Target, a DNA-binding LytR/AlgR family response regulator from Arcicella: MIPQHIFQIQFKLGKRATFFANEIIFFEGEINYTRIHFAMGKTRLISKTLSNVEERVNTDCFLRINRKYLVNQKFISKVGRKSIVLLDGRILPISRRKRFVVS

Starting nanobody binder, numbered sequentially along its chain: QVQLVESGGGVVQPGRSLRLSCAASGFSVSIWRLGWYRQAPGKQRELVARIEPVGDETNYADSVKGRFTISRDNSKNTMYLQMNSLKPEDTAVYYCAASNLFSRPGDYRHWGQGTQVTVSS

Modelled complex:
Amino acid sequence: MIPQHIFQIQFKLGKRATFFANEIIFFEGEINYTRIHFAMGKTRLISKTLSNVEERVNTDCFLRINRKYLVNQKFISKVGRKSIVLLDGRILPISRRKRFVVS
Amino acid sequence: QVQLVESGGGVVQPGRSLRLSCAASGFSVSIWRLGWYRQAPGKQRELVARIEPVGDETNYADSVKGRFTISRDNSKNTMYLQMNSLKPEDTAVYYCAASNLFSRPGDYRHWGQGTQVTVSS
Repeated sequence: MIPQHIFQIQFKLGKRATFFANEIIFFEGEINYTRIHFAMGKTRLISKTLSNVEERVNTDCFLRINRKYLVNQKFISKVGRKSIVLLDGRILPISRRKRFVVS
Repeated sequence: QVQLVESGGGVVQPGRSLRLSCAASGFSVSIWRLGWYRQAPGKQRELVARIEPVGDETNYADSVKGRFTISRDNSKNTMYLQMNSLKPEDTAVYYCAASNLFSRPGDYRHWGQGTQVTVSS
């Protein structure tokens, strides 16, 4: 049986890494870097901007909710008018522009 | 990969009921904009019903209000259209449609293959 919703992110600087969509809750932009937040609770910093990561992932699977967060839709438990709630209870804001199209 | 597969169409007599199903993969139906559209021969595709992720707000075409109900079952990742009191003018190919929560209402990017509903005496 082949797992569903697999994607790969490869790091350019000599290390290749493969990640499954179900392993990642969200990506967090940190200037010229992106922090990967894994379902198991650990994080990993990669030398890619959030915009670069967004270009490499499936945008129906990972949703850009503001300038800082690119969130795996599988880990969203609830969508409100100004925020989303993750399965683990964290609440992340939706940017003003994105809130217009949600409601 | 987003996929939508409709089922439940068929040939029925006026006044009967059908339930259409739209099995979704590649996204969660609980947080996406979902809708049913239909297209009769020689006519433009038209909205039948839609359901929004925020508040589960629904909207129906005037021609089906009170007869059709859109719903979703998150545990099965499936959207439904319950069609009661069917009329010959409901004859059409029915399509399920979906887009992520940041698409404009009514601006669906993903469509199923369609399922035929024929209401005739």

All structures and changes in binding were predicted by computation, and none was checked by experiment.

## Trial 1

The binder substitutions G55E/F102L improved predicted binding, and this variant became the working design. In CDR2, G55 had made no lasting contact, whereas the negatively charged E55 formed a salt bridge with target R81. In CDR3, F102 had packed against target L63, I65, I94, K98 and V102, and the smaller leucine met L63, R64 and K98. Binder V54 and L101 both lost contact with target V79. The new charge pair plausibly helped, but this trial could not separate the two substitutions.

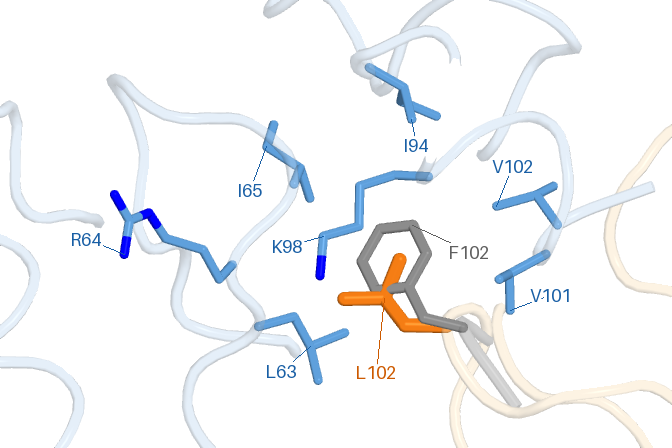
F102L near target L63, R64, I65, I94 and K98, with the old side chain gray, the new one orange and target residues blue. Here and below, any dashes link polar atoms that lie close in one sampled model; a bond that most other predictions lack is treated as absent in the text.

## Trial 2

I31Y, in CDR1, scored far below the working design in silico. The isoleucine had rested against target Q73, I76 and V79, and with tyrosine the binder could not be placed reliably. This largely nonpolar patch may have lacked room for a long aromatic side chain.

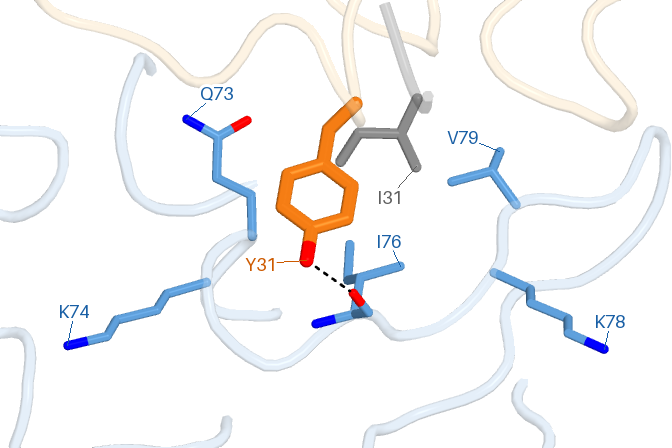
I31Y beside target Q73, I76 and V79.

## Trial 3

With S103Y in CDR3, predicted binding was greatly reduced. The binder's serine had only grazed target V101, yet the tyrosine variant had no dependable binding arrangement. A position that makes little contact may still need a small residue, although no clash was demonstrated here.

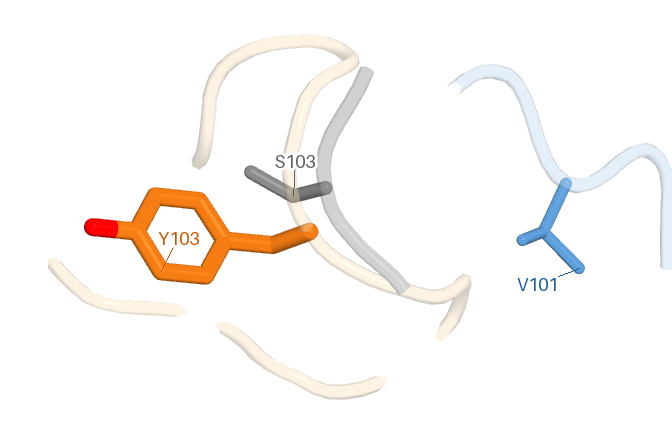
Binder substitution S103Y next to target V101.

## Trial 4

H110R, also in CDR3, was computed to be strongly unfavorable. The histidine had hydrogen-bonded to target D60, and the arginine variant gave no trustworthy complex. Arginine can pair well with aspartate, so the result suggested that histidine's shape and shorter reach mattered more than added positive charge.

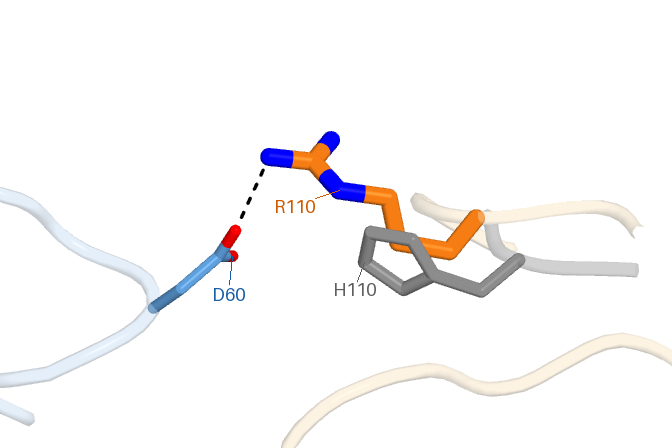
H110R beside target D60.

## Trial 5

E57Y/S99A outperformed the working design in silico, and both substitutions were carried forward. In CDR2, E57 had lacked a stable partner, while the tyrosine lay against target V102, offering a broad ring to a nonpolar side chain. CDR3 position 99 made no consistent target contact as either serine or alanine. The new packing was the visible explanation, though an effect of alanine on the loop remained possible.

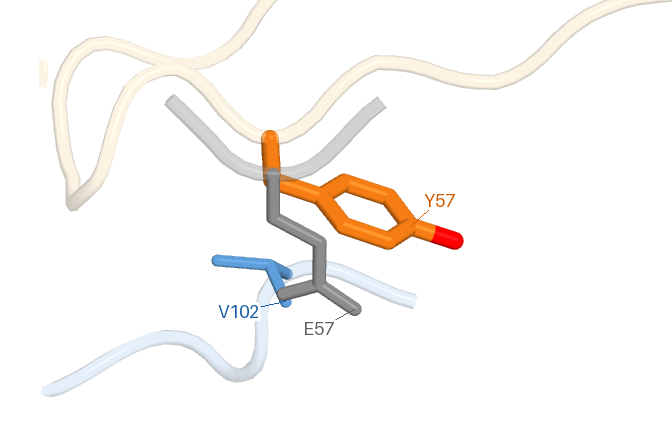
E57Y next to target V102.

## Trial 6

The CDR2 pair E52F/E55L left the nanobody far less likely to bind, by the model. E52 had leaned on target V102 and E55 on target R81, but the variant's placement was too uncertain to assign contacts. Crowding by phenylalanine or the loss of negative charge near the arginine could have been responsible.

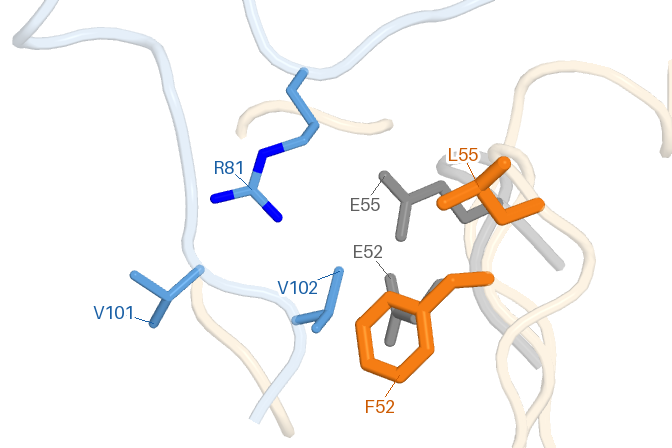
E52F/E55L laid onto the earlier design's pose, with target R81, V101 and V102.

## Trial 7

Reverting one residue with E55G reduced predicted binding. In this working design E55 had packed against target R81, and glycine, having no side chain, kept no steady contact. Binder P53 also parted from target V79. Because it was made alone, this substitution showed that the glutamate from trial 1 contributed in its own right.

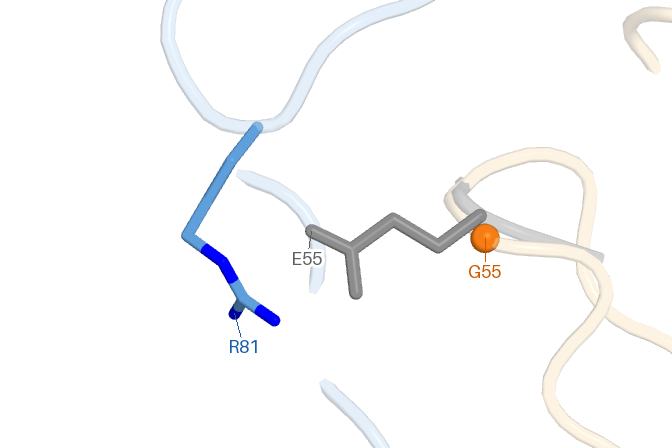
E55G beside target R81.

## Trial 8

L101F, in CDR3, greatly improved predicted binding and joined the working design. The leucine had touched only target L63, whereas phenylalanine reached L63, I65, I76, V79 and I84. These aliphatic side chains formed a hydrophobic patch that the larger, flat ring apparently covered more completely. Binder Y57 also gained contact with target F100, and binder L102 with target I65, while binder P53 lost target V79.

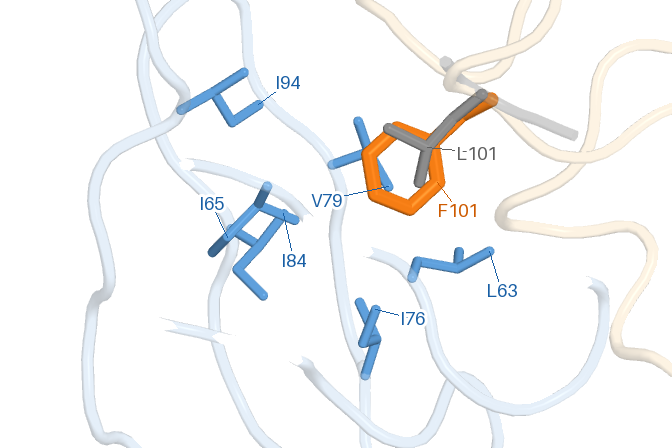
L101F among target L63, I65, I76, V79, I84 and I94.

## Trial 9

I31L/F101L underperformed the working design by a wide margin in silico. In CDR1, L31 kept target I76 but lost Q73 and V79, and in CDR3, L101 retained only target L63 and V79. Binder E55 also lost its salt bridge to target R81, and a new hydrogen bond from binder R50 to the backbone of target S103 did not compensate. Undoing trial 8 probably explained much of the drop, leaving the cost of I31L uncertain.

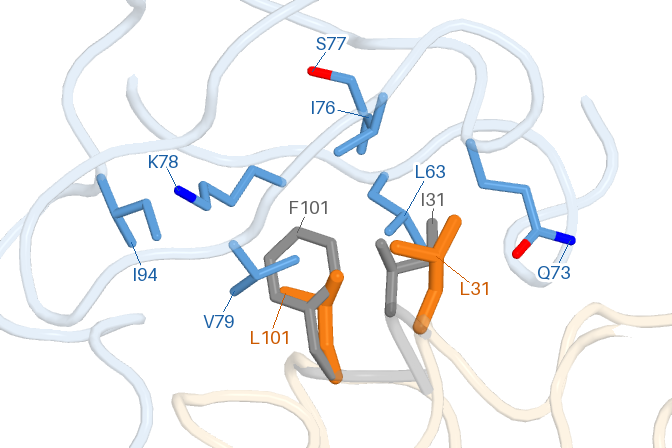
I31L/F101L with target L63, Q73, I76 and V79.

## Trial 10

After G26Q/Y57W, predicted binding was essentially unchanged, and neither substitution was kept. CDR1 residue 26 hydrogen-bonded to target Q73 through its backbone, which glutamine could do as well as glycine. In CDR2, tryptophan covered target F100 and V102 just as tyrosine had, and binder P53 regained target V79. The larger ring appeared to be tolerated without offering a clear advantage.

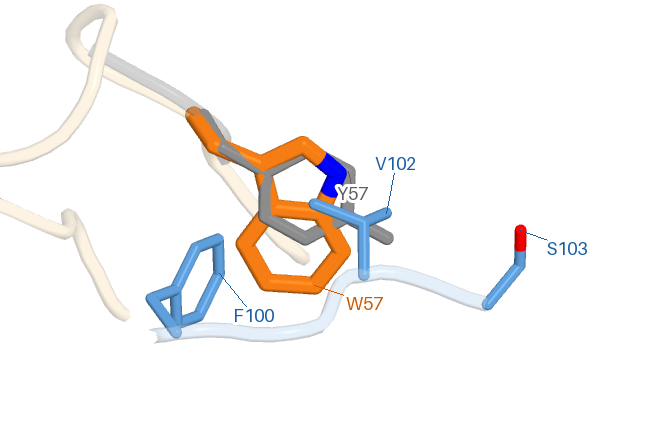
Y57W near target F100, V102 and S103.

## Trial 11

Y57D was computed to be unfavorable. The aspartate formed a salt bridge with target R81 but gave up the tyrosine's packing against target F100 and V102. Binder E52 and E55 lost their packing on target F100 and R81, respectively, and binder N100 lost its hydrogen bond to target D60. Covering nonpolar surface seemed more valuable at position 57 than offering the arginine another acid.

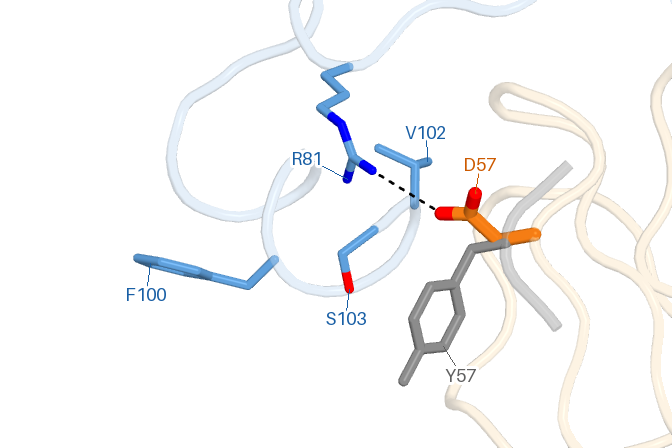
Y57D with target R81, F100 and V102.

## Trial 12

E55G/L102F, which reversed both substitutions of trial 1, sharply reduced predicted binding. Glycine removed the packing and salt bridge with target R81, while F102 gained target I94 and lost R64. Nearby in CDR3, F101 lost target I65 and I84, and N100 no longer bonded to target D60. The drop exceeded that for E55G alone, hinting that a second ring disturbed the loop, although trial 7 had used an earlier working design.

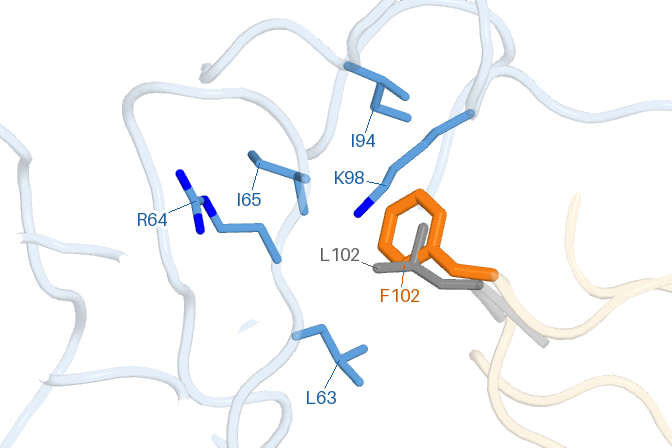
L102F among target L63, R64, I65, I94 and K98.

## Trial 13

I31T/F101I scored below the working design in the predictions. The smaller, more polar T31 held target I76 and V79 but lost Q73, which binder W32 now contacted. I101 reached only target L63 and V79, as leucine had in trial 9. Hydrophobic character alone therefore seemed insufficient at position 101, though the threonine may have shared the cost.

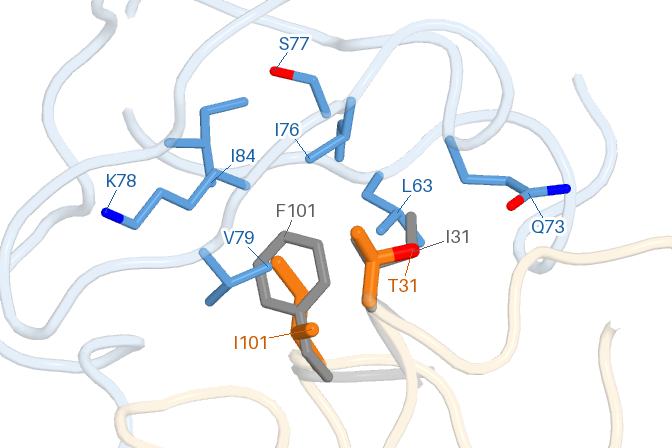
I31T/F101I with target L63, Q73, I76, V79 and I84.

## Trial 14

With E55D/F101I, the model judged binding less likely. The shorter D55 preserved the salt bridge to target R81 but no longer packed against it. I101 again gave up target I65, I76 and I84. Added contacts elsewhere, including binder R33 against target F100, did not make up the difference. Poorer coverage of the hydrophobic patch was a likely cause, but the aspartate's share was unresolved.

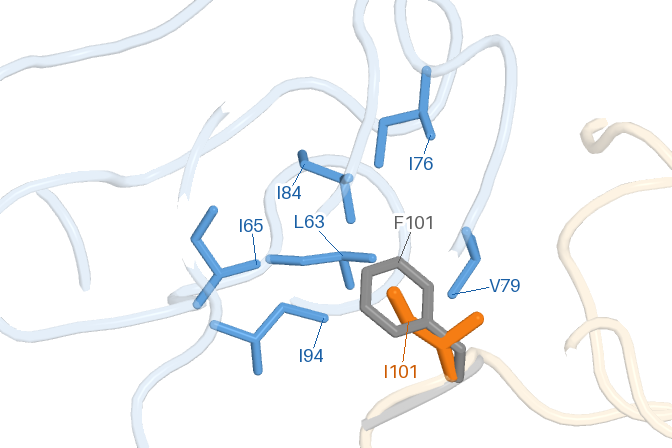
F101I among target L63, I65, I76, V79 and I84.

## Trial 15

G26N/L102D was computed to be highly unfavorable. In CDR1, N26 only brushed target Q73, and the backbone hydrogen bond was gone. In CDR3, D102 formed a salt bridge with target K98 but abandoned L63, R64 and I65. Binder N100 also lost its bond to target D60, and binder F101 lost target I76. As in trial 11, a new charge pair seemed a poor exchange for nonpolar packing, although either substitution could have contributed.

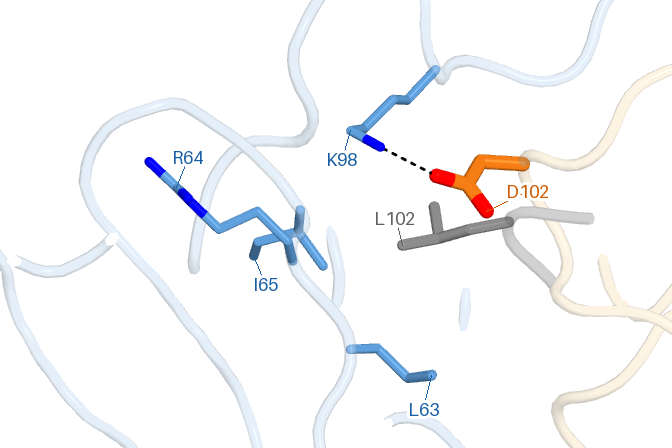
L102D beside target L63, R64, I65 and K98.

## Trial 16

For I31V/L102F, predicted binding fell steeply. The shorter V31 kept target I76 and V79 but no longer reached Q73. F102 retained all of the leucine's partners and added target I94, yet binder F101 lost target I65 and I76, and binder N100 lost its bond to target D60. The bulkier residue may thus have gained contact at its neighbors' expense, with the valine possibly adding to the loss.

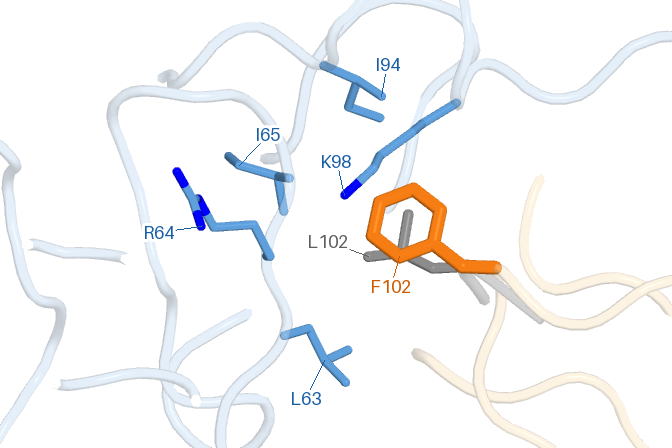
L102F with target L63, R64, I65, I94 and K98.

## Trial 17

S28Q/L102F scored far below the working design in silico. In CDR1, S28 had scarcely met target Q73, while glutamine hydrogen-bonded to that residue and to the backbone of target Q73 and I76. F102 again added target I94. These gains did not explain so large a drop, and the only visible loss was the bond from binder N100 to target D60. That bond had vanished in every L102F variant, casting suspicion on the phenylalanine, though it was never tested alone.

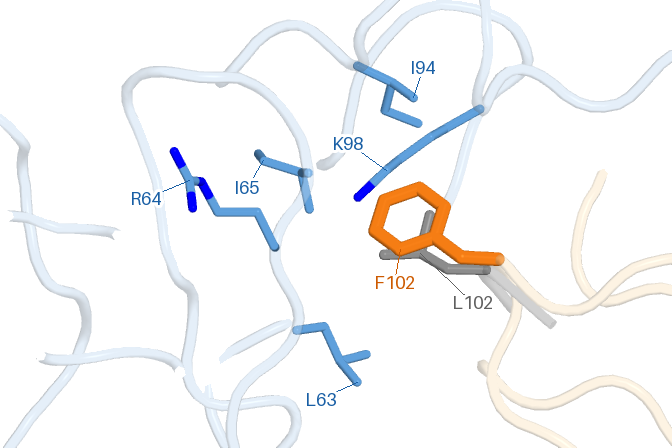
L102F near target L63, R64, I65, I94 and K98.

## Trial 18

G26Q/V54F underperformed the working design in silico. Q26 kept the backbone bond to target Q73 and added a hydrogen bond to target H5. In CDR2, V54 had fitted against target V79, G80, R81 and F100, and phenylalanine traded G80 and F100 for V102. Binder E55, Y57 and L102 lost packing on target R81, F100 and R64, respectively. Since G26Q had appeared harmless in trial 10, excess bulk at position 54 was the likelier cause.

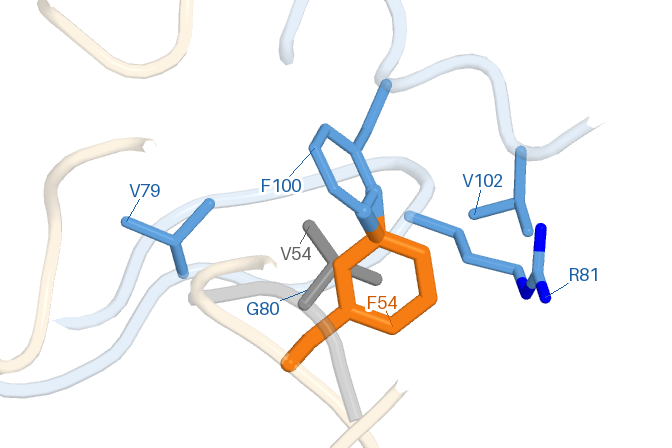
V54F among target V79, G80, R81, F100 and V102.

## The final design

The best design overall was the one reached in trial 8, carrying G55E/E57Y/S99A/L101F/F102L. Its predicted binding was greatly improved over the start, and its interface was modelled with confidence.

Final sequence: QVQLVESGGGVVQPGRSLRLSCAASGFSVSIWRLGWYRQAPGKQRELVARIEPVEDYTNYADSVKGRFTISRDNSKNTMYLQMNSLKPEDTAVYYCAAANFLSRPGDYRHWGQGTQVTVSS

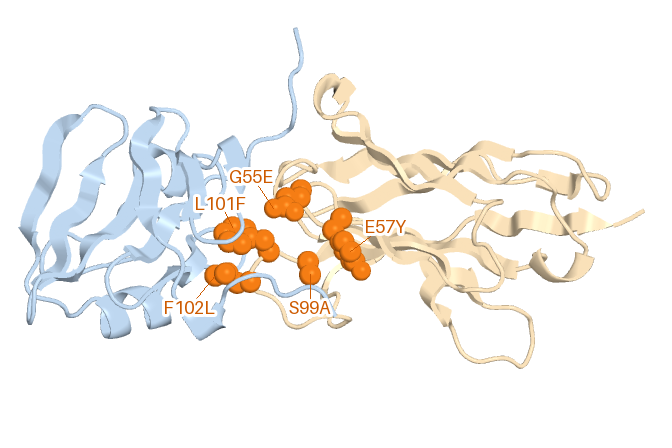
The whole final complex, with the target pale blue, the binder pale orange and side chains that differ from the start as orange spheres.

## What the target wanted

The predictions favored a hydrophobic center in CDR3, with binder F101 covering target L63, I65, I76, V79 and I84, and the smaller L102 beside it against target L63, R64, I65 and K98. In CDR2, they favored a compact V54, a glutamate at 55 facing target R81, and an aromatic residue at 57 over target F100 and V102. In CDR1, they favored keeping I31 against target Q73, I76 and V79. Polar contacts completed the interface: binder N100, R109 and H110 engaged target D60, and the backbone of binder G26 bonded to target Q73.

The predictions argued against tyrosine at binder positions 31 or 103, arginine at 110, glycine at 55 and an aliphatic residue in place of F101. With less certainty, because the substitutions came in pairs, they also disfavored phenylalanine at 54 or 102. Variants that traded nonpolar packing for a salt bridge, through aspartate at 57 or 102, were computed to be less likely to bind.